# Editing a minibinder against a ferritin-like protein

The target was a ferritin-like domain-containing protein from Candidatus Fermentithermobacillaceae bacterium.

Target sequence: MDYTFNEYVEGIRRAIEDECSTSAFYRRLAAMVPGTLCGDIFARAAADEYRHAQMLAALLSHPTPYRTAEASSAAMAICPEDIMRAIDGEFGAICEYAELAAMAPTPRARSVLLSILGDEYGHVRMFILLQETGLCGK

Starting binder: MTPQQRMIARWENRVRVLKKFAVTNPELDEIIERSKTASPEEFERLKKEFFRVLAQVLQGISPGEFVEAVEPAIARAQAQ

Predicted complex (target, then binder):
Amino acid sequence: MDYTFNEYVEGIRRAIEDECSTSAFYRRLAAMVPGTLCGDIFARAAADEYRHAQMLAALLSHPTPYRTAEASSAAMAICPEDIMRAIDGEFGAICEYAELAAMAPTPRARSVLLSILGDEYGHVRMFILLQETGLCGK
Amino acid sequence: MTPQQRMIARWENRVRVLKKFAVTNPELDEIIERSKTASPEEFERLKKEFFRVLAQVLQGISPGEFVEAVEPAIARAQAQ
Repeated sequence: MDYTFNEYVEGIRRAIEDECSTSAFYRRLAAMVPGTLCGDIFARAAADEYRHAQMLAALLSHPTPYRTAEASSAAMAICPEDIMRAIDGEFGAICEYAELAAMAPTPRARSVLLSILGDEYGHVRMFILLQETGLCGK
Repeated sequence: MTPQQRMIARWENRVRVLKKFAVTNPELDEIIERSKTASPEEFERLKKEFFRVLAQVLQGISPGEFVEAVEPAIARAQAQ
């Protein structure tokens, strides 16, 4: 196994952990505003992040880690700082997946990584829109 | 490093990656430079502006177009 392949495998492992953590974070945000469009958007993003963890784990023939988000008390709003944290995380993910795709050992792995990148790009745009419209609260 | 300095460093690295794929706007670099000397209060305003400019950059390209732009650049980089 060469140096580049080792770096790739470690990058995928970190990405799996990040996806699971981000999924749990988005589930917590969705639980703060249940029954709202904002809540539905974060719930969908949480499901996407978990599906990404499954896709990445499959690239390594690993079982997918599971992380249950602790239930949150319902609230009237998600604070702007949490939305900014989500945007910052998704921006980082776009960059990380582009770099991982450049290290991918096969066209199949590259295709999977670019598919995930596209989803994260969609998340960034959606979360910026949520912040600009104030849809998630005051 | 402070939390502000760490965030600025992350922004620099990420903008560098976007530049590899010709997805950039010089205002992002300008905000990064101003942030390096900003007070905590000023930095809070600059964060909002950074993400507003980022939204403008990303709104100019659909997710599918961004992936299509990235793929050839990756292929060129792998051939080197």

All structures and effects described here were computed by prediction, not measured.

## Mutant 1

Two binder edits came together: alanine 55 to isoleucine and phenylalanine 66 to leucine. Ala55 had touched target Ile128, and Phe66 target Ile94, Leu117 and Tyr121. The calculation disfavored the pair, so the starting design remained the reference. The mutant could not be placed reliably, and neither edit could be singled out.

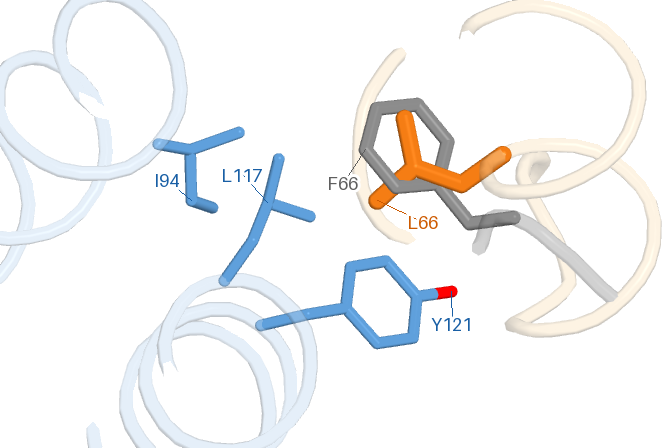
Phenylalanine 66 to leucine, with the old side chain gray, the new one orange, and target Ile94, Leu117 and Tyr121 blue. Throughout, dashed lines are the polar contacts of just the one model drawn; the text counts only contacts that most of the models share.

## Mutant 2

In helix 4, the edit was proline 63 to tyrosine. The proline had rested against target Tyr121. This was predicted to diminish binding. The tyrosine touched target Leu117 and Gly118 and hydrogen-bonded to the Leu114 backbone, but binder Gln78 lost its bond to the backbone of target Ala102. The larger ring may have shifted the helix.

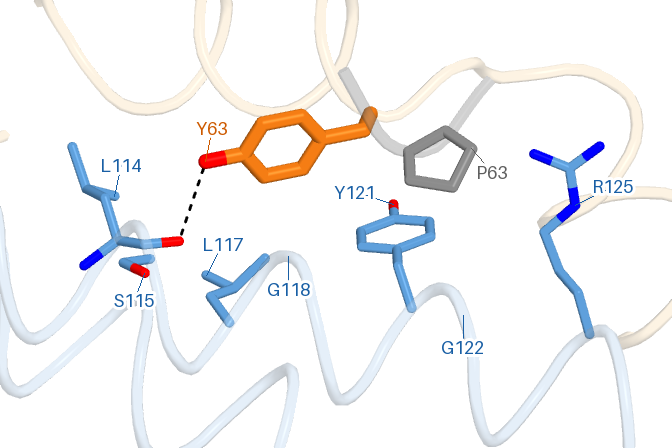
Proline 63 to tyrosine, near target Leu114, Leu117, Gly118 and Tyr121.

## Mutant 3

Changing arginine 52 to lysine altered a helix 3 residue that had only grazed target Glu132. The edit was predicted to be harmless but was not kept. The lysine found no lasting partner, while binder Leu18 gained contact with target Cys95. A charge-preserving swap at the periphery probably mattered little.

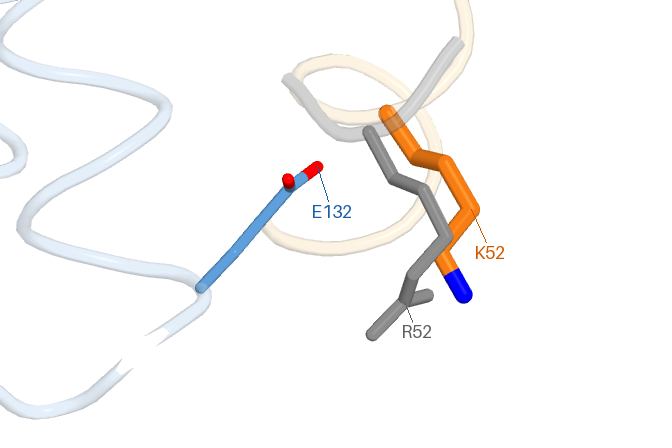
Arginine 52 to lysine, beside target Glu132.

## Mutant 4

Further along helix 3 came leucine 58 to lysine. The leucine had nestled against target Tyr121, Val124 and Arg125, with a backbone hydrogen bond to Tyr121. The calculation strongly disfavored the edit. No dependable binding geometry emerged, plausibly because a positive charge had entered a greasy contact beside an arginine.

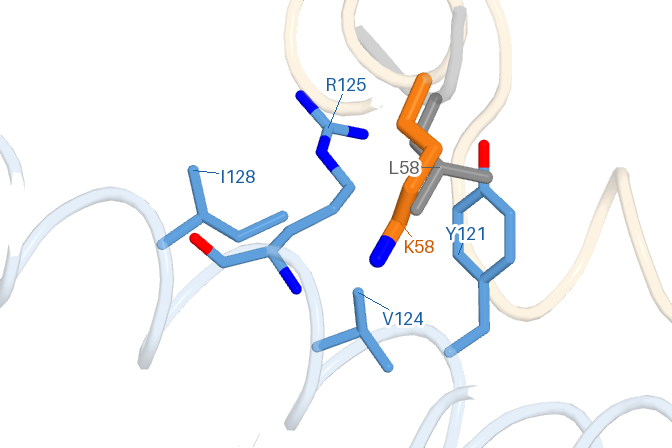
Leucine 58 to lysine, overlaid on the reference pose, with target Tyr121, Val124, Arg125 and Ile128.

## Mutant 5

The edit leucine 58 to aspartate put the opposite charge where leucine had met target Tyr121, Val124 and Arg125. It was predicted to diminish binding sharply, and the binder's placement was again uncertain. With both charges disfavored, the site seemed to need a nonpolar side chain.

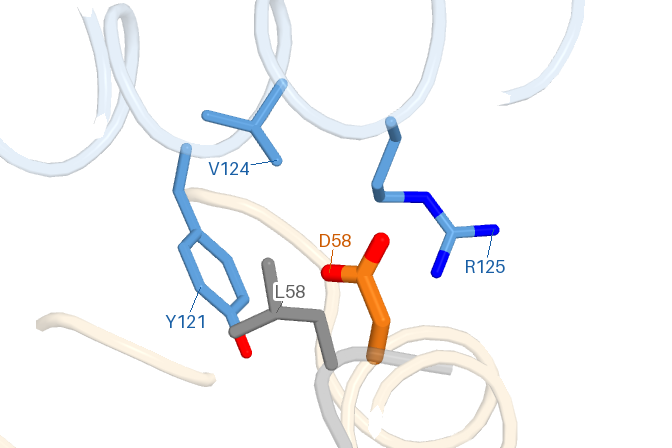
Leucine 58 to aspartate, with target Tyr121, Val124 and Arg125.

## Mutant 6

In the loop before helix 4, serine 62 to asparagine enlarged a residue that had brushed target Tyr121 and Arg125. This was predicted to be harmful. No trustworthy complex resulted, and the serine's faint contacts did not explain why.

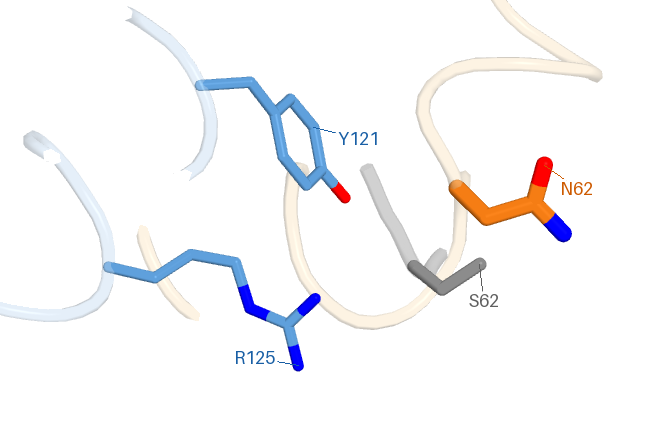
Serine 62 to asparagine, near target Tyr121 and Arg125.

## Mutant 7

This mutant combined lysine 20 to tyrosine in helix 1 with isoleucine 61 to leucine in the loop. Lys20 had formed a salt bridge with target Glu99, and Ile61 a backbone hydrogen bond to target Tyr121. The pair was predicted to boost binding greatly and became the reference.

Tyr20 had no stable target partner, while Leu61 kept the bond and also leaned on Tyr121. Binder Met7 and Arg10 reached target Met84, and Arg10 paired with target Glu81. Binder Arg14 lost target Gly92, Cys95 and the Asp88 backbone. Helix 1 had apparently resettled, though this comparison alone could not credit either edit.

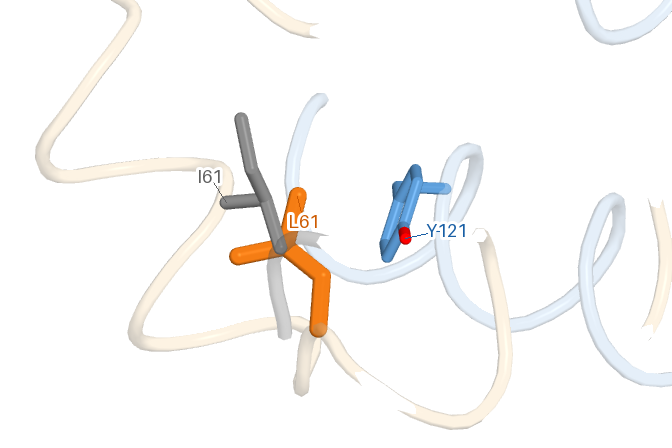
Isoleucine 61 to leucine, beside target Tyr121.

## Mutant 8

The edits were glutamine 59 to phenylalanine in helix 3 and glutamate 71 to alanine in helix 4. Gln59 had made a backbone hydrogen bond to target Arg125, and Glu71 a salt bridge with target Arg110. Together they were strongly disfavored by the calculation. Phe59 lay against target Arg125 and Leu129, Ala71 held no contact, and binder Arg14 lost a hydrogen bond to target Gln131. Lost polar interactions may have outweighed the new packing.

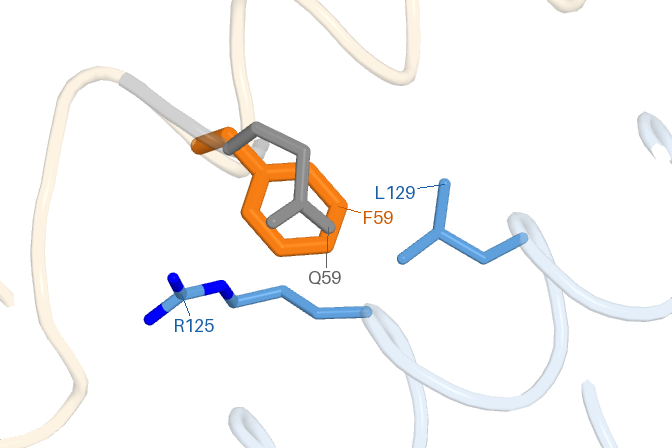
Glutamine 59 to phenylalanine, with target Arg125 and Leu129.

## Mutant 9

In helix 1, leucine 18 to tyrosine replaced a side chain that had pressed against target Phe91. The edit was predicted to be very harmful. The binder had no reliable placement, perhaps because a larger ring with a polar hydroxyl did not fit this nonpolar spot.

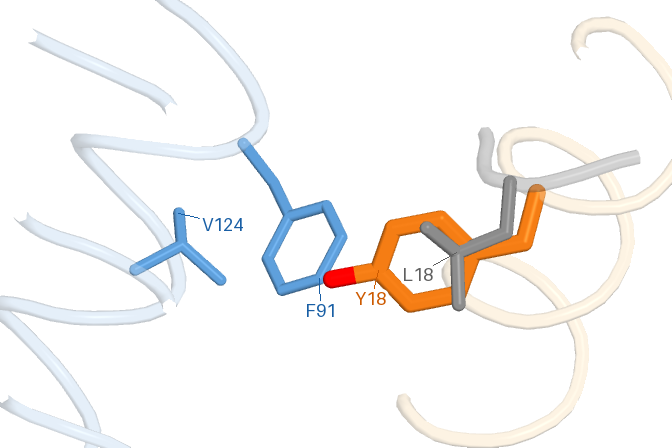
Leucine 18 to tyrosine, overlaid on the reference pose, with target Phe91 and Val124.

## Mutant 10

Changing leucine 61 to isoleucine restored the original loop residue. The leucine had met target Tyr121 through packing and a backbone hydrogen bond. The calculation favored the reversal, which became the reference.

Ile61 kept both interactions and added a backbone bond to target Arg125, while binder Val70 reached target Leu114. Branching nearer the backbone may have suited the loop. Only Tyr20 now differed from the start, so it accounted for the earlier gain, presumably indirectly.

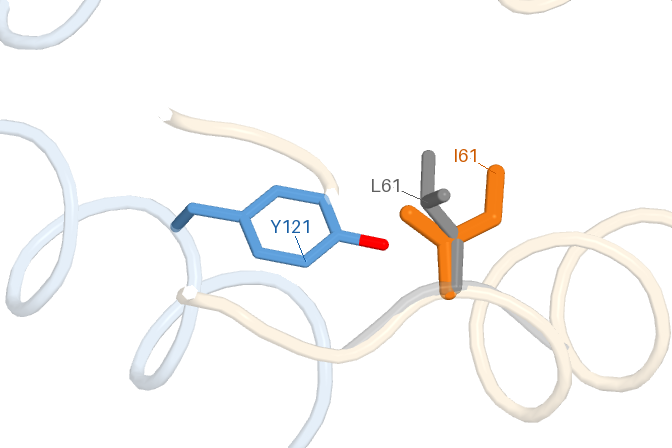
Leucine 61 to isoleucine, beside target Tyr121.

## Mutant 11

Here valine 17 to glutamate accompanied glutamate 71 to aspartate. Val17, in helix 1, had covered target Phe91 and Cys95, while Glu71 had paired with target Arg110. Binding was predicted to diminish greatly. Glu17 retained only Cys95, and Asp71 lost the salt bridge. A charge on a nonpolar patch, an acid too short to reach, or both could have been responsible.

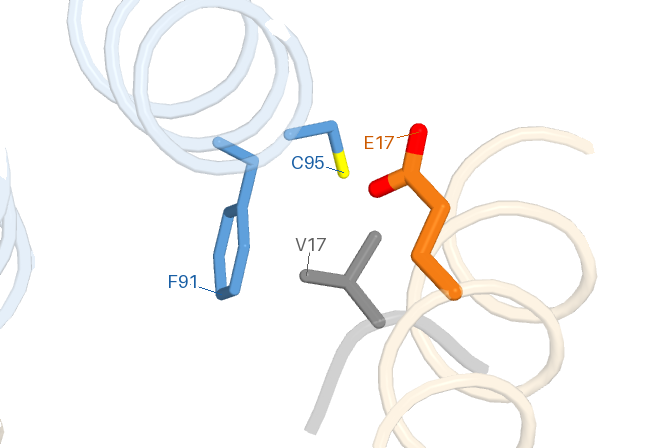
Valine 17 to glutamate, with target Phe91 and Cys95.

## Mutant 12

Near the end of helix 4, the edit was glutamine 78 to leucine. The glutamine had only skimmed target Ala102. The calculation strongly disfavored this change. Leucine did settle against Ala102, so the contacts left the large penalty unexplained.

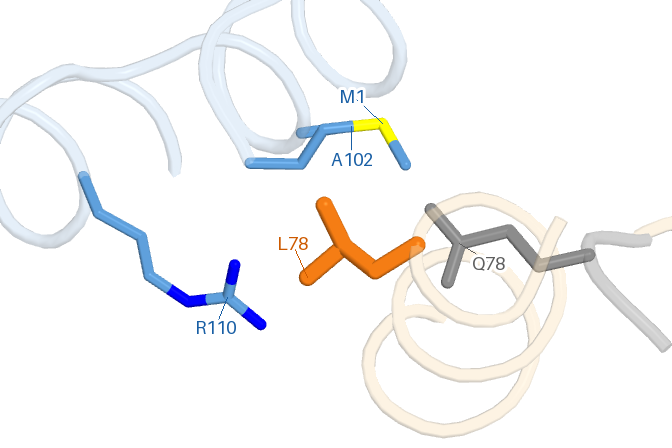
Glutamine 78 to leucine, with the reference overlaid on the new pose, near target Met1, Ala102 and Arg110.

## Mutant 13

The loop was edited from isoleucine 61 to tryptophan. The isoleucine had touched target Tyr121 and made backbone hydrogen bonds to it and Arg125. Tryptophan was predicted to be very harmful. No convincing complex emerged, suggesting that the loop could not accommodate the bulky ring.

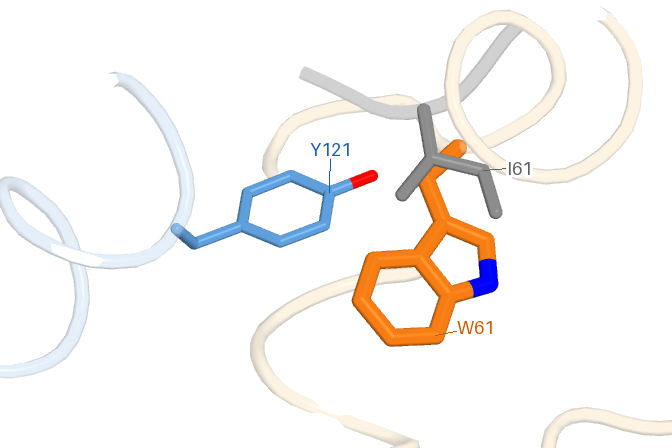
Isoleucine 61 to tryptophan, beside target Tyr121.

## Mutant 14

The edit proline 63 to aspartate replaced a ring that now lay against target Tyr121 and Arg125. It was predicted to be harmless, and the reference stayed. Aspartate kept the Tyr121 contact and formed a salt bridge with Arg125, but binder Gln59 lost its backbone bond to that arginine. Gain and loss may have cancelled.

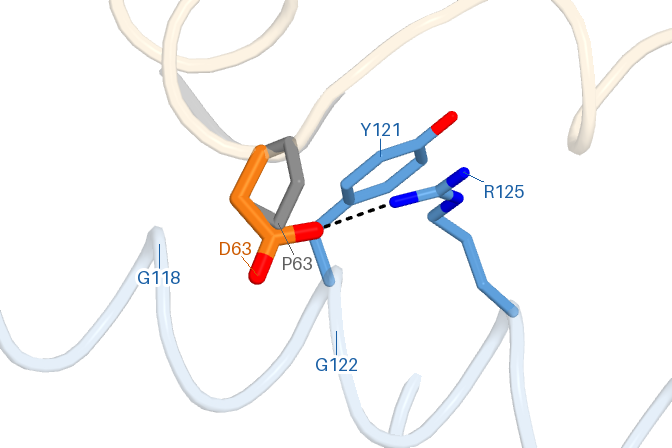
Proline 63 to aspartate, with target Gly118, Tyr121, Gly122 and Arg125.

## Mutant 15

In helix 1 came arginine 14 to tryptophan. The arginine had touched target Ile87 and Phe91, with a salt bridge to Asp88 and a hydrogen bond to Gln131. Predicted to be helpful, this edit was carried into the reference.

Tryptophan spread across target Met84, Ile87, Phe91 and Ile128 and hydrogen-bonded to Asp88. Binder Phe51 also gained contact with Met84 and Ile128. The broad ring probably suited this hydrophobic patch while still offering the acid a polar partner.

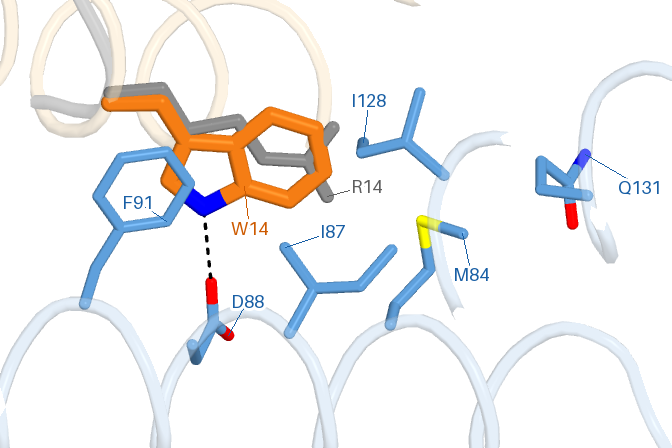
Arginine 14 to tryptophan, among target Met84, Ile87, Asp88, Phe91, Ile128 and Gln131.

## Mutant 16

Helix 4 received phenylalanine 66 to leucine and valine 67 to isoleucine. Phe66 had contacted target Ile94, Leu117 and Tyr121, and Val67 target Leu114. The calculation was indifferent, and neither edit was kept. Leu66 held only Tyr121, whereas Ile67 added target Gly118, possibly compensating. This hinted that Ile55 had hurt mutant 1, although the backgrounds differed.

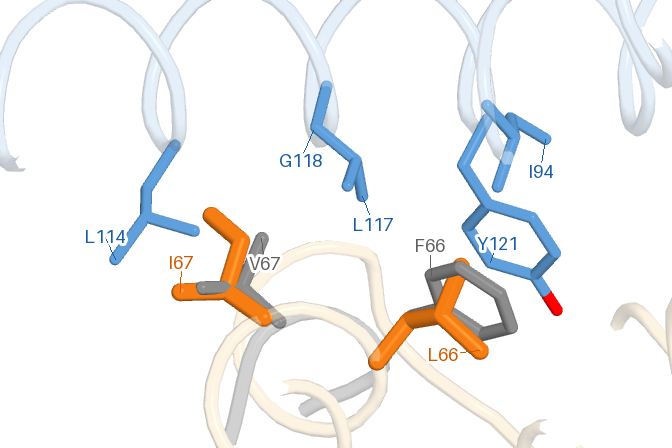
Phenylalanine 66 to leucine and valine 67 to isoleucine, with target Ile94, Leu114, Leu117, Gly118 and Tyr121.

## Mutant 17

Helix 3 received phenylalanine 51 to glutamate and leucine 54 to methionine. Phe51 had touched target Met84, Ile128, Gln131 and Glu132, and Leu54 had shared Ile128. The pair was predicted to be harmless but was not adopted. Glu51 retained only Gln131 and Glu132, Met54 kept Ile128, and binder Leu58 gained target Val124. The surrounding packing may have made up for the missing ring.

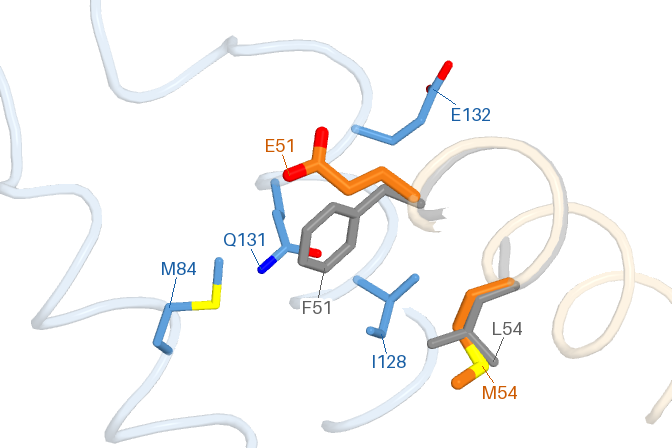
Phenylalanine 51 to glutamate and leucine 54 to methionine, with target Met84, Ile128, Gln131 and Glu132.

## The resulting design

The best design overall was mutant 15, strongly favored by the calculation over the start and modelled with a confident interface. It carried arginine 14 to tryptophan and lysine 20 to tyrosine.

Final binder: MTPQQRMIARWENWVRVLKYFAVTNPELDEIIERSKTASPEEFERLKKEFFRVLAQVLQGISPGEFVEAVEPAIARAQAQ

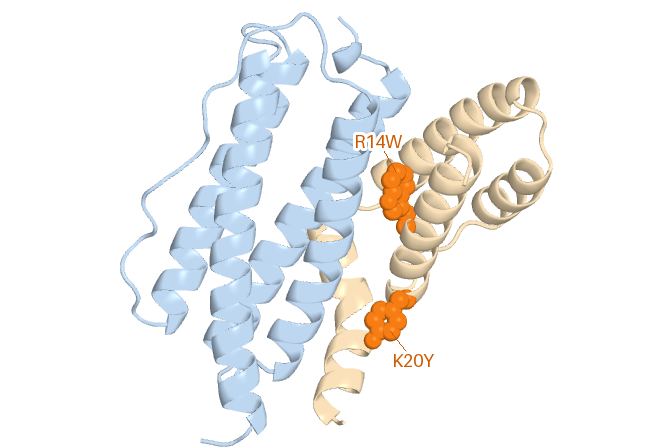
The final complex, with the target pale blue, the binder pale orange, and its edited side chains Trp14 and Tyr20 as orange spheres.

## What this target wanted

The predictions favored a hydrophobic interface with polar links around it. In helix 1, that meant tryptophan at 14 and aliphatic residues at 17 and 18, all gathered around target Phe91. Tyrosine was preferred to lysine at 20 despite making no steady contact. Around target Tyr121 and Arg125, the preference was for leucine at 58 and isoleucine at 61. Glutamate at 71, long enough to reach target Arg110, appeared useful but was never tested alone.

Binder position 52 tolerated lysine and 63 tolerated aspartate, while 51, 54, 66 and 67 tolerated particular paired edits. The predictions argued against either charge at 58, bulky aromatic rings at 18, 61 and 63, asparagine at 62, and leucine at 78.